# Mutating an antibody Fv against a DUF385 domain protein

This site on the DUF385 domain-containing protein of Ktedonosporobacter rubrisoli mixes hydrophobic side chains with acids, bases and exposed backbone. A binder has to cover the greasy parts while compensating the polar groups it takes away from water. All structures and binding effects described here came from computation, not from experiments.

Target sequence: MFCSLNSKDDSMATNLAHLASEEVFYLTTIGRVSGRPHKVELWFALNGQTLYILHEGVVGDWIKNVERQPDVLVTIKDTQFTGKARLVKDRKEDELARQLLAGKYQKSADHLVEWVHAPLCFAVDLTI

Starting Fv: VH: EVQLVESGGGLVQPGGSLRLSCAASGFTISDDSIHWVRQAPGKGLEWVASIDQDFDLTSYADSVKGRFTISADTSKNTAYLQMNSLRAEDTAVYYCARGDDDDGDISNPGVSLHYWGQGTLVTVSS VL: DIQMTQSPSSLSASVGDRVTITCRASQSILYFLAWYQQKPGKAPKLLIYSASSLQSGVPSRFSGSRSGTDFTLTISSLQPEDFATYYCQQSYRLFTFGQGTKVEIK

Here is the predicted structure of the unmutated complex.
């Protein structure tokens, strides 16, 4: 019992490209203690069907939540996707992600310097 | 149940050193970030330092950078705060704390500190 | 860094009063604000997370709200056990606490 949703997949891909300019998205994680959904607002950049996040400072609750349960819900504007979160470990992917995020949010070389060099980069592989 | 118990506070002279311990029970210390927050007598709360072992990440308030070191020992399920070059303004009750399921932020993790120890008093006085 | 300015520094109120405490951030912190209650000699207790979400086990007379960079903790009908010091805390970038608001018996 499997239907190909080719028109839905094309619509989702078209919506995803148009959503790349949105300032924020919402990540829904499963709480590592409560087991309940928790929603957090984050900056992002898209590359195809992969969404990237930079994280500076102390490791927060959403990171510990995705470490335990990487299956997440991604909401950009009015559109929701399911996805799987992961820490970016590959150097080439890390460099690309930082270039995309810097290009989207950094207004000058002196702007957001610590954030651009954040110690952690996460990806969400969207399921479309 | 999650519990945190601080120890190692006491009276120390300026320029001295002291090591605080935060013994964890009800969870493995590496499963979450551990934070130190202090409160000078009659004053408000001040974040001091944080550690996450999984990401090998430590952070410090500017007021303690270069003098304090946060660490953890998973085999003892304990976090530590090594305090060197102590000053009178370091006099405070020191709490260790841990987050819960709470939300993150745009560029920083959101941390709402649900689990706190009882605190341990450090007095820096001549 | 992000400064959190609480007001008032202290207030006197009677049991049954509606109490409002305000916290202002020096820049946008979105919803990444928590409220804590602290009684003398005790560790702080988390009341509100994500600006308006009530922590489990906290009475429904406590509520939080956000308007831009202004955040409000409201106690709808003050009870004897609510006389304490209250702190806001941002976690948008590292940690910053407000200076505290002491709620005393009138």
């Amino acid at each position: 019992m499997f239907c190909s949703l080719n028109s839905k997949d094309d619509s989702m891909a078209t919506n995803l490209a148009h959503l790349a300019s949105e300032e924020v998205f919402y990540l829904t994680t499963i709480g590592r203690v409560s087991g309940r959904p928790h929603k957090v607002e984050l900056w992002f950049a898209l590359n195809g069907q992969t969404l990237y996040i930079l994280h500076e400072g102390v490791v927060g609750d959403w990171i510990k939540n995705v470490e335990r349960q990487p299956d997440v819900l991604v909401t950009i504007k009015d559109t929701q996707f399911t996805g799987k979160a992961r820490l970016v470990k590959d150097r080439k992917e890390d460099e690309l992600a930082r270039q995309l995020l810097a290009g989207k949010y950094q207004k000058s070389a002196d702007h957001l310097v610590e954030w651009v060099h954040a110690p952690l980069c996460f990806a969400v592989d969207l399921t479309i | 149940e999650v519990q945190l118990v601080e120890s190692g506070g006491g009276l120390v002279q300026p320029g001295g050193s002291l090591r605080l311990s935060c013994a964890a029970s009800g969870f493995t210390i590496s499963d979450d970030s551990i934070h130190w927050v202090r409160q000078a007598p009659g004053k408000g709360l001040e974040w001091v330092a944080s550690i996450d072992q999984d990401f090998d990440l430590t952070s410090y308030a500017d007021s303690v950078k270069g003098r304090f070191t946060i660490s953890a020992d998973t085999s003892k399920n304990t976090a530590y705060l090594q305090m060197n070059s102590l000053r009178a303004e370091d006099t405070a009750v020191y709490y260790c704390a841990r987050g819960d399921d709470d939300d993150g932020d745009i560029s920083n993790p959101g941390v709402s500190l649900h689990y706190w120890g009882q605190g341990t008093l450090v007095t820096v006085s001549s | 860094d992000i400064q959190m300015t609480q007001s008032p520094s202290s207030l006197s109120a009677s049991v049954g009063d509606r109490v409002t405490i305000t916290c202002r951030a020096s820049q946008s912190i979105l919803y990444f604000l928590a409220w804590y209650q602290q009684k003398p000699g005790k560790a702080p207790k988390l009341l509100i997370y994500s600006a308006s979400s009530l922590q489990s086990g906290v009475p429904s007379r406590f509520s939080g709200s956000r308007s831009g960079t202004d955040f409000t903790l409201t106690i709808s009908s003050l009870q004897p056990e609510d006389f304490a010091t209250y702190y806001c805390q941002q976690s948008y970038r590292l940690f910053t606490f407000g200076q505290g608001t002491k709620v005393e018996i009138k």

Binder residues carry H: or L: for the heavy or light chain, and target residues have no prefix. Numbering is sequential along each chain. The parent sequence means the best design at the time.

## H:Ser59 to Thr

H:Ser59, in CDR-H2, only grazed Val58. With Thr there, predicted affinity rose, and the variant became the parent sequence.

The threonine lightly touched Gly57 and Val58, while CDR-H3 gained hydrogen bonds to His38 and Lys39. An extra methyl group may have adjusted how the Fv sat, but the local contacts explained little.

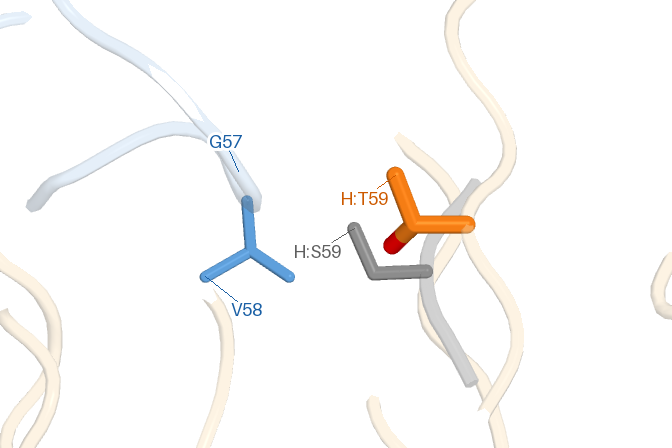
H:Ser59 to Thr beside Gly57 and Val58, with the old side chain gray, the new one orange and target residues blue. These views use one predicted model apiece and draw its polar contacts as dashes; the text counts only contacts that most of the models share.

## H:Asp52 to Thr and H:Gly110 to Arg

H:Asp52 in CDR-H2 lay against Val59 and formed a salt bridge with Lys64. H:Gly110 in CDR-H3 shared a backbone hydrogen bond with Asp61. The variant was predicted to bind far worse than the parent sequence and was dropped.

No reliable pose emerged. Removing the charge pair or crowding a close backbone approach could each have been responsible.

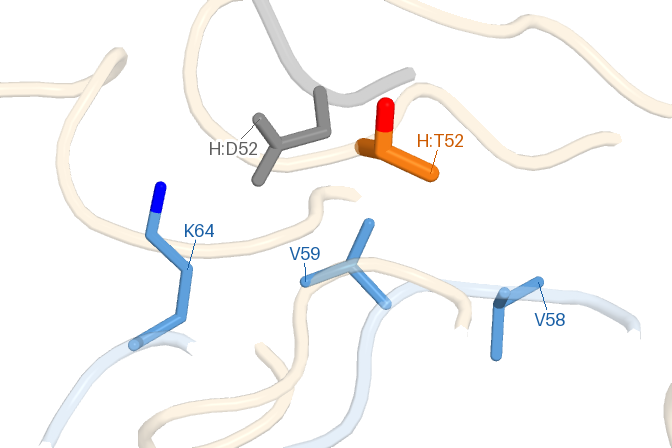
H:Asp52 to Thr, overlaid on the parent's pose near Val58, Val59 and Lys64.

## H:Asp100 to Arg and H:Pro109 to Asn

In CDR-H3, H:Asp100 skimmed Arg32, Val33 and Asp61, while H:Pro109 rested on Val40 and hydrogen-bonded to Trp62 through its backbone. With both mutations present, the modelled hold loosened, so neither was kept.

The asparagine retained Val40 and bonded to the Glu41 backbone, while the arginine merely brushed Asp61. A positive charge near Arg32 may have been unfavorable.

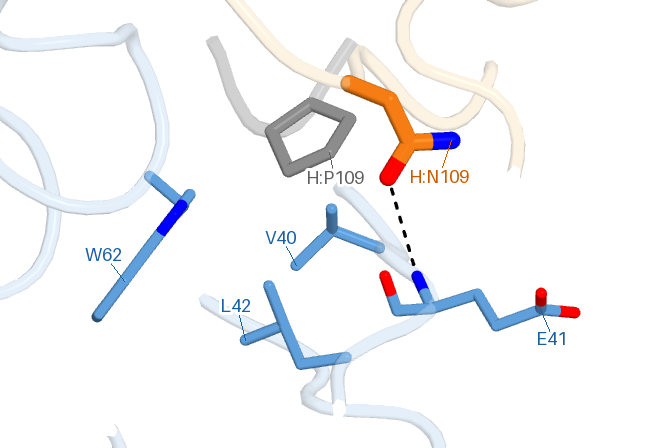
H:Pro109 to Asn with Val40, Glu41, Leu42 and Trp62.

## H:Ile106 to Asp, H:Pro109 to Ser and L:Tyr92 to Phe

H:Ile106 leaned on Lys39, H:Pro109 met Val40 and Trp62, and L:Tyr92 in CDR-L3 hardly reached Trp43 and Glu56. Once these mutations were made, computed recognition improved greatly, and all were carried forward.

L:Phe92 packed against Trp43 and Trp115, whereas H:Asp106 only grazed His38 and H:Ser109 only grazed Val40. Losing the hydroxyl plausibly let the ring settle against the tryptophans, although its contribution was not isolated.

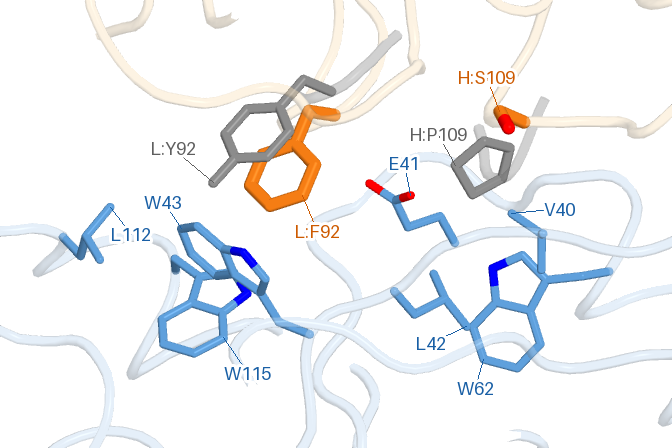
H:Pro109 to Ser and L:Tyr92 to Phe, with target residues including Val40, Trp43, Trp62 and Trp115.

## H:Asp31 to Glu, H:Asp52 to Gly and H:Asp102 to Arg

H:Asp31 in CDR-H1 brushed Lys64, the salt-bridge partner of H:Asp52. H:Asp102 lay against Gly31 and hydrogen-bonded to His38 and the Arg32 backbone. According to the model, the combination sharply diminished binding, and it was discarded.

The variant could not be placed with confidence. Likely liabilities were the missing acid at H:52 and the charge reversal beside Arg32.

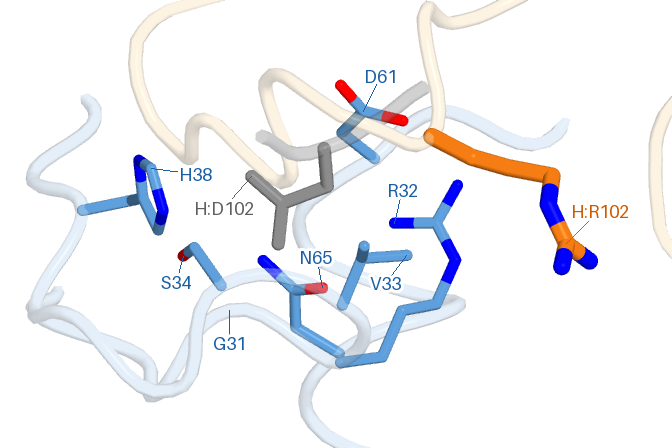
H:Asp102 to Arg, overlaid on the parent's pose near Gly31, Arg32, Val33, Ser34 and His38.

## H:Asp52 to Trp and H:Asp106 to His

H:Asp52 engaged Val59 and Lys64, and H:Asp106 had marginal contact with His38. Predicted affinity fell with this pair, leaving the parent sequence in place.

The tryptophan covered Gly57 through Val59 and bonded to the Val59 backbone, and the H:His106 backbone bonded to His38. However, Lys64 lost its salt bridges to H:52 and H:Asp54, as did Arg32 to H:Asp32. Added packing apparently could not repay the lost charge pairing.

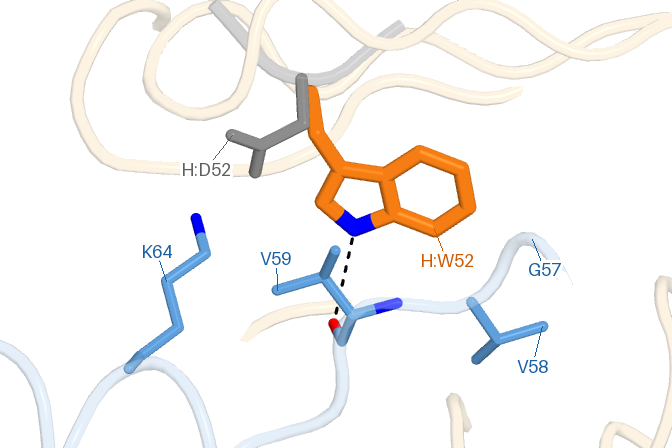
H:Asp52 to Trp with Gly57, Val58, Val59 and Lys64.

## H:Val111 to Thr and L:Tyr31 to Gly

H:Val111 in CDR-H3 sat against Val58, and L:Tyr31 in CDR-L1 against Glu41. This variant was expected to bind better and became the parent sequence.

Both new residues made only light contact, but L:Leu30 now packed against Glu41. Removing the bulky tyrosine may have made room for its neighbor.

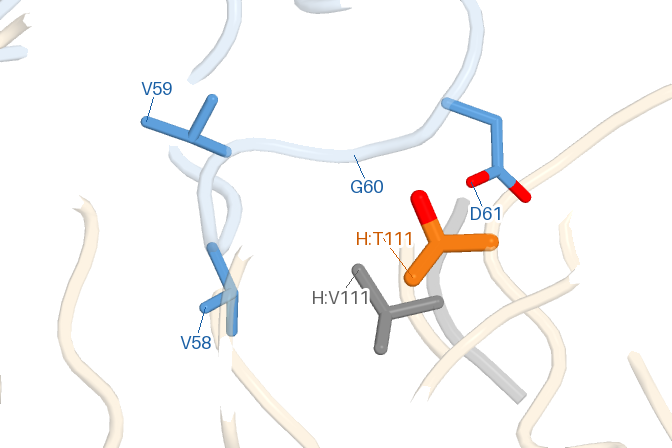
H:Val111 to Thr beside Val58, Val59, Gly60 and Asp61.

## H:Phe55 to Leu and H:Asp102 to Gln

H:Phe55 in CDR-H2 occupied a largely hydrophobic patch formed by Val59, Ile63, Glu67, Leu87, Leu120 and Phe122. H:Asp102 now only skimmed Ser34 and His38. With these mutations, the predicted grip weakened, and the variant was set aside.

Leucine reached only Val59, and glutamine found no lasting partner. The smaller aliphatic side chain probably could not span the patch as the ring had.

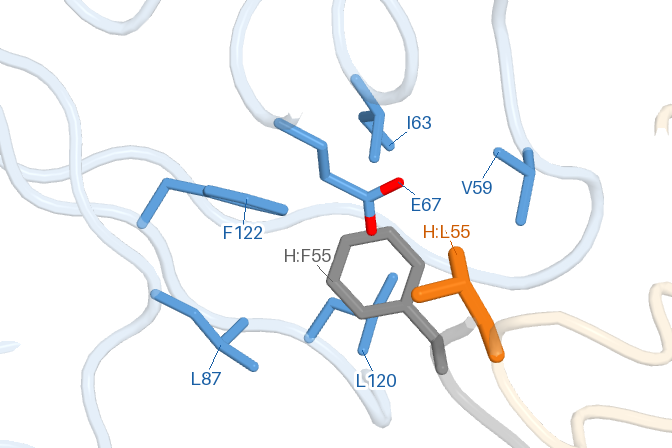
H:Phe55 to Leu among Val59, Ile63, Glu67, Leu87, Leu120 and Phe122.

## H:Asp101 to Ser, H:Ser107 to Asn and L:Ser91 to Ala

H:Asp101 hydrogen-bonded to the backbone of Arg32 through Ser34, H:Ser107 grazed Lys39, and L:Ser91 had no consistent contact. Modelled recognition remained about the same, and the parent sequence stayed.

H:Ser101 made a backbone hydrogen bond to Arg32, H:Asn107 rested on Val40, and L:Ala91 brushed His55. Either the aspartate's bonds were dispensable or the new contacts offset their loss.

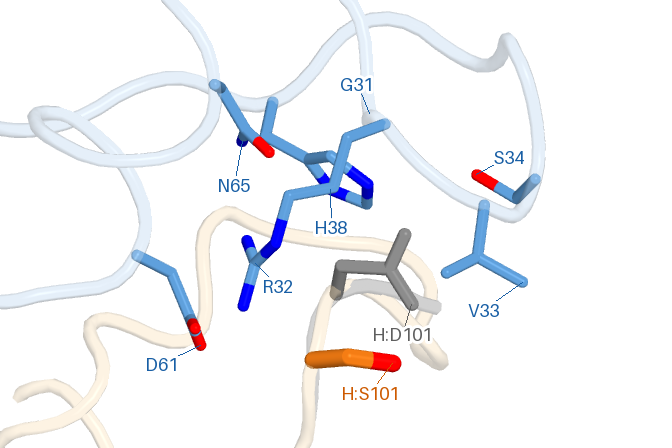
H:Asp101 to Ser near Arg32, Val33, Ser34 and His38.

## H:Asp101 to Gln and H:Asn108 to Asp

H:Asp101 held the Arg32 loop, while H:Asn108 scarcely touched Lys39. The model indicated that this pair likely enhanced binding, and both were kept.

H:Gln101 simply packed against Val33. H:Asp108 nestled against Val40, Asp61 and Trp62 and bonded to the backbones of Lys39 and Trp62. H:Asp106, H:Ser109 and L:Phe92 also gained backbone hydrogen bonds. This network may have outweighed the cost of placing an acid near Asp61.

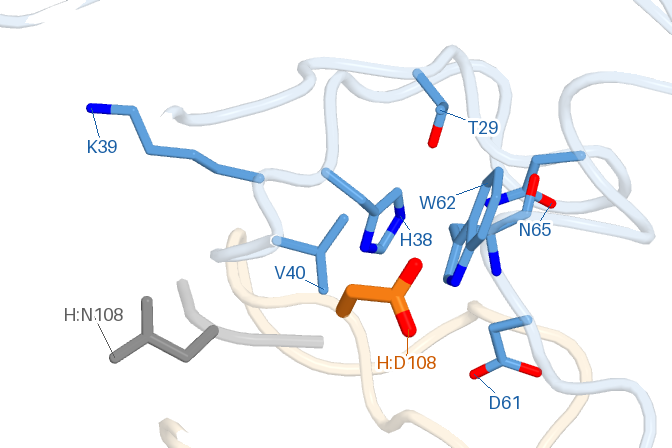
H:Asn108 to Asp near Lys39, Val40, Asp61 and Trp62, with the old binder overlaid on the new pose.

## H:Asp31 to Glu, H:Gln101 to Pro and H:His114 to Ala

H:Asp31 lightly touched Arg32 and Lys64, H:Gln101 lay on Val33, and H:His114 in CDR-H3 had no regular partner. The variant was predicted to bind about as well as the parent sequence and was not adopted.

Each replacement reproduced its predecessor's contacts or lack of them, although H:Asp108 lost some packing. These positions seemed tolerant.

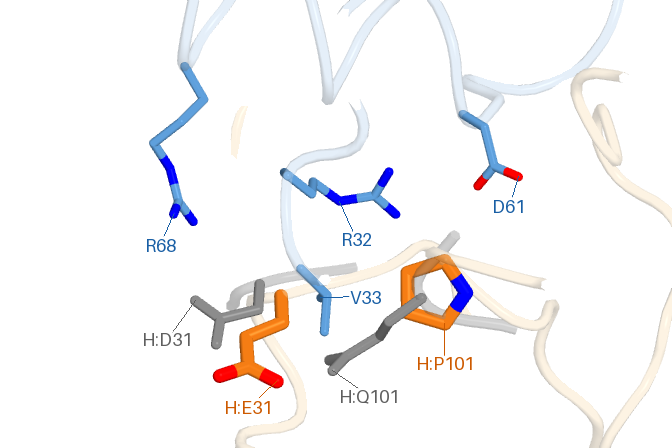
H:Gln101 to Pro and H:Asp31 to Glu with Arg32, Val33, Asp61 and Arg68.

## H:Ser50 to Gly and L:Ser28 to Tyr

H:Ser50 in CDR-H2 contacted Val58, and L:Ser28 in CDR-L1 contacted Trp43. With both replaced, the computed hold slackened, and the variant was dropped.

Tyrosine kept Trp43 and added a hydrogen bond to Glu41, but glycine lost Val58, and backbone bonds from H:Ser109 and L:Phe92 disappeared. Losses around Val58 possibly outweighed the light-chain gain.

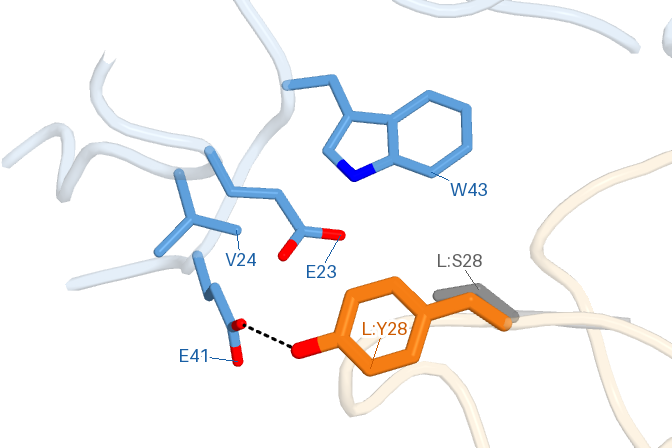
L:Ser28 to Tyr with Glu23, Val24, Glu41 and Trp43.

## H:Phe55 to Pro and L:Phe92 to Tyr

H:Phe55 spanned its hydrophobic patch, while L:Phe92 met Trp43 and Trp115 and bonded to the Gly57 backbone. After these mutations, predicted recognition deteriorated severely, and neither was retained.

Proline touched only Val59, tyrosine hardly reached the tryptophans, and H:Asp54 lost its salt bridge to Lys64. Weakening both aromatic contacts together probably explained the size of the drop.

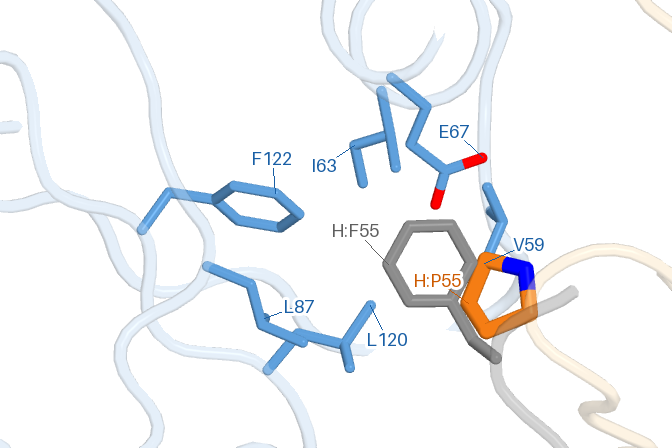
H:Phe55 to Pro facing Val59, Ile63, Glu67, Leu87, Leu120 and Phe122.

## H:Ser33 to Leu, H:Phe55 to Asp and L:Arg93 to Met

H:Ser33 in CDR-H1 bonded to the Val59 backbone, H:Phe55 covered the adjoining patch, and L:Arg93 formed salt bridges with Glu56 and Glu114. By the model's account, binding was greatly diminished, so the parent sequence stood.

Leucine packed against Val58 and Val59, and methionine against Glu56, Leu112 and Trp115, but neither replaced the polar bonds. H:Asp55 gave up the ring's packing and put a negative charge near Glu67. Any of these could have hurt.

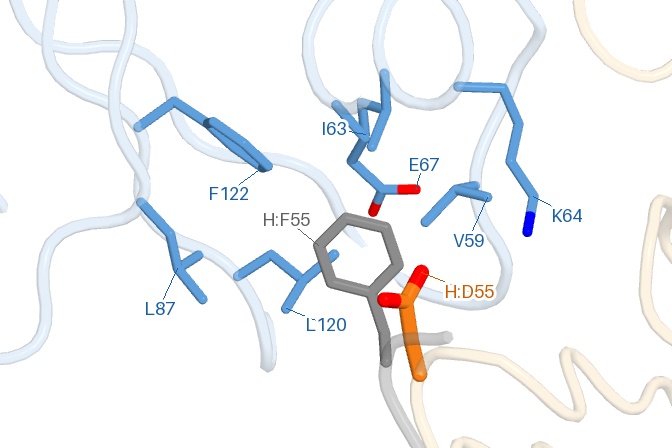
H:Phe55 to Asp with target residues including Val59, Lys64, Glu67 and Phe122.

## H:Leu57 to Ser and H:Asp100 to Tyr

H:Leu57 in CDR-H2 rested on Pro119, and H:Asp100 grazed Asp61. Computed affinity was lower than for the parent sequence, and the variant was rejected.

Serine lost Pro119. Tyrosine packed against Arg32, Val33 and Asp61, but H:Asp108 lost contacts with Asp61 and Trp62. The new ring may have competed with an existing interaction.

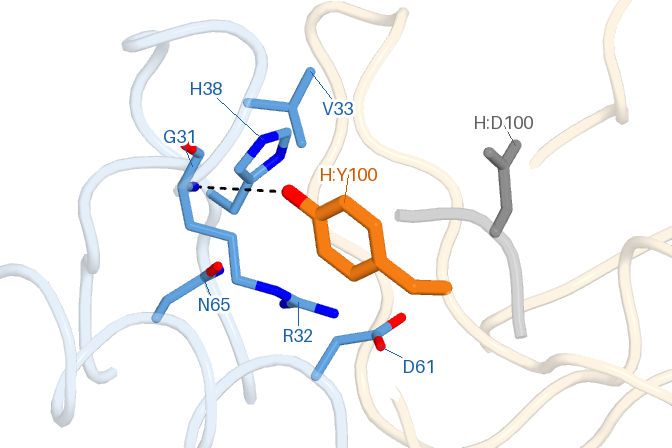
H:Asp100 to Tyr near Arg32, Val33, His38 and Asp61.

## H:Gly110 to Lys and L:Phe32 to Val

H:Gly110 bonded backbone to backbone with Asp61, and L:Phe32 in CDR-L1 covered Val40, Leu42 and His55. With this pair present, the predicted hold loosened drastically, and it was not kept.

Lysine only brushed Gly60 and Asp61, valine made no persistent contact, and H:Asp106 lost its bond to Lys39. A long side chain probably displaced CDR-H3, while valine seemed too short to replace the ring.

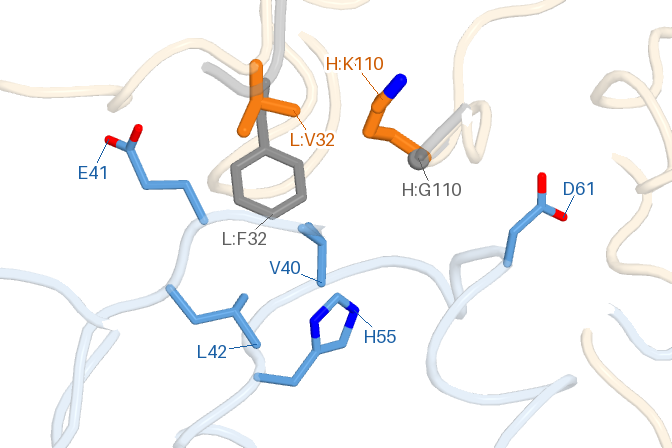
H:Gly110 to Lys and L:Phe32 to Val with Val40, Glu41, Leu42, His55 and Asp61.

## The resulting design and the target's preferences

The best design was the variant that introduced H:Gln101 and H:Asp108. It also inherited H:Thr59, H:Asp106, H:Ser109, H:Thr111, L:Gly31 and L:Phe92. Its interface was confidently modelled, and it was predicted to bind far better than the starting Fv.

Final Fv: VH: EVQLVESGGGLVQPGGSLRLSCAASGFTISDDSIHWVRQAPGKGLEWVASIDQDFDLTTYADSVKGRFTISADTSKNTAYLQMNSLRAEDTAVYYCARGDQDDGDDSDSGTSLHYWGQGTLVTVSS VL: DIQMTQSPSSLSASVGDRVTITCRASQSILGFLAWYQQKPGKAPKLLIYSASSLQSGVPSRFSGSRSGTDFTLTISSLQPEDFATYYCQQSFRLFTFGQGTKVEIK

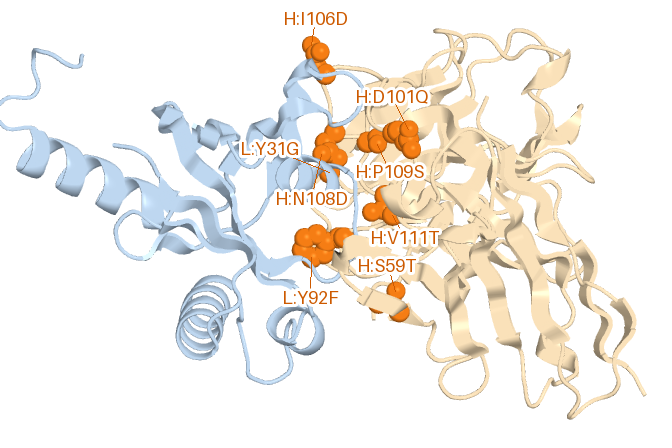
The final complex, with the target pale blue, the binder pale orange and side chains that differ from the start as orange spheres.

The predictions favored phenylalanine on the hydrophobic patches: at H:55 against Val59 and its neighbors, at L:92 against Trp43 and Trp115, and, on thinner evidence, at L:32 against Val40 and Leu42. They also favored complementary charges, with H:Asp52 facing Lys64 and L:Arg93 facing Glu56 and Glu114. In CDR-H3, the preferred arrangement hydrogen-bonded to target backbone through H:Asp102, H:Asp106, H:Asp108 and H:Gly110, while H:101 accepted varied side chains.

Because most mutations were tested in groups, these assignments remain inferences. The predictions argued against shrinking H:Phe55, removing the acid at H:52, restoring the hydroxyl at L:92, or placing bulky residues at H:100 or H:110. Extra packing was generally disfavored when it came at the expense of salt bridges or backbone hydrogen bonds.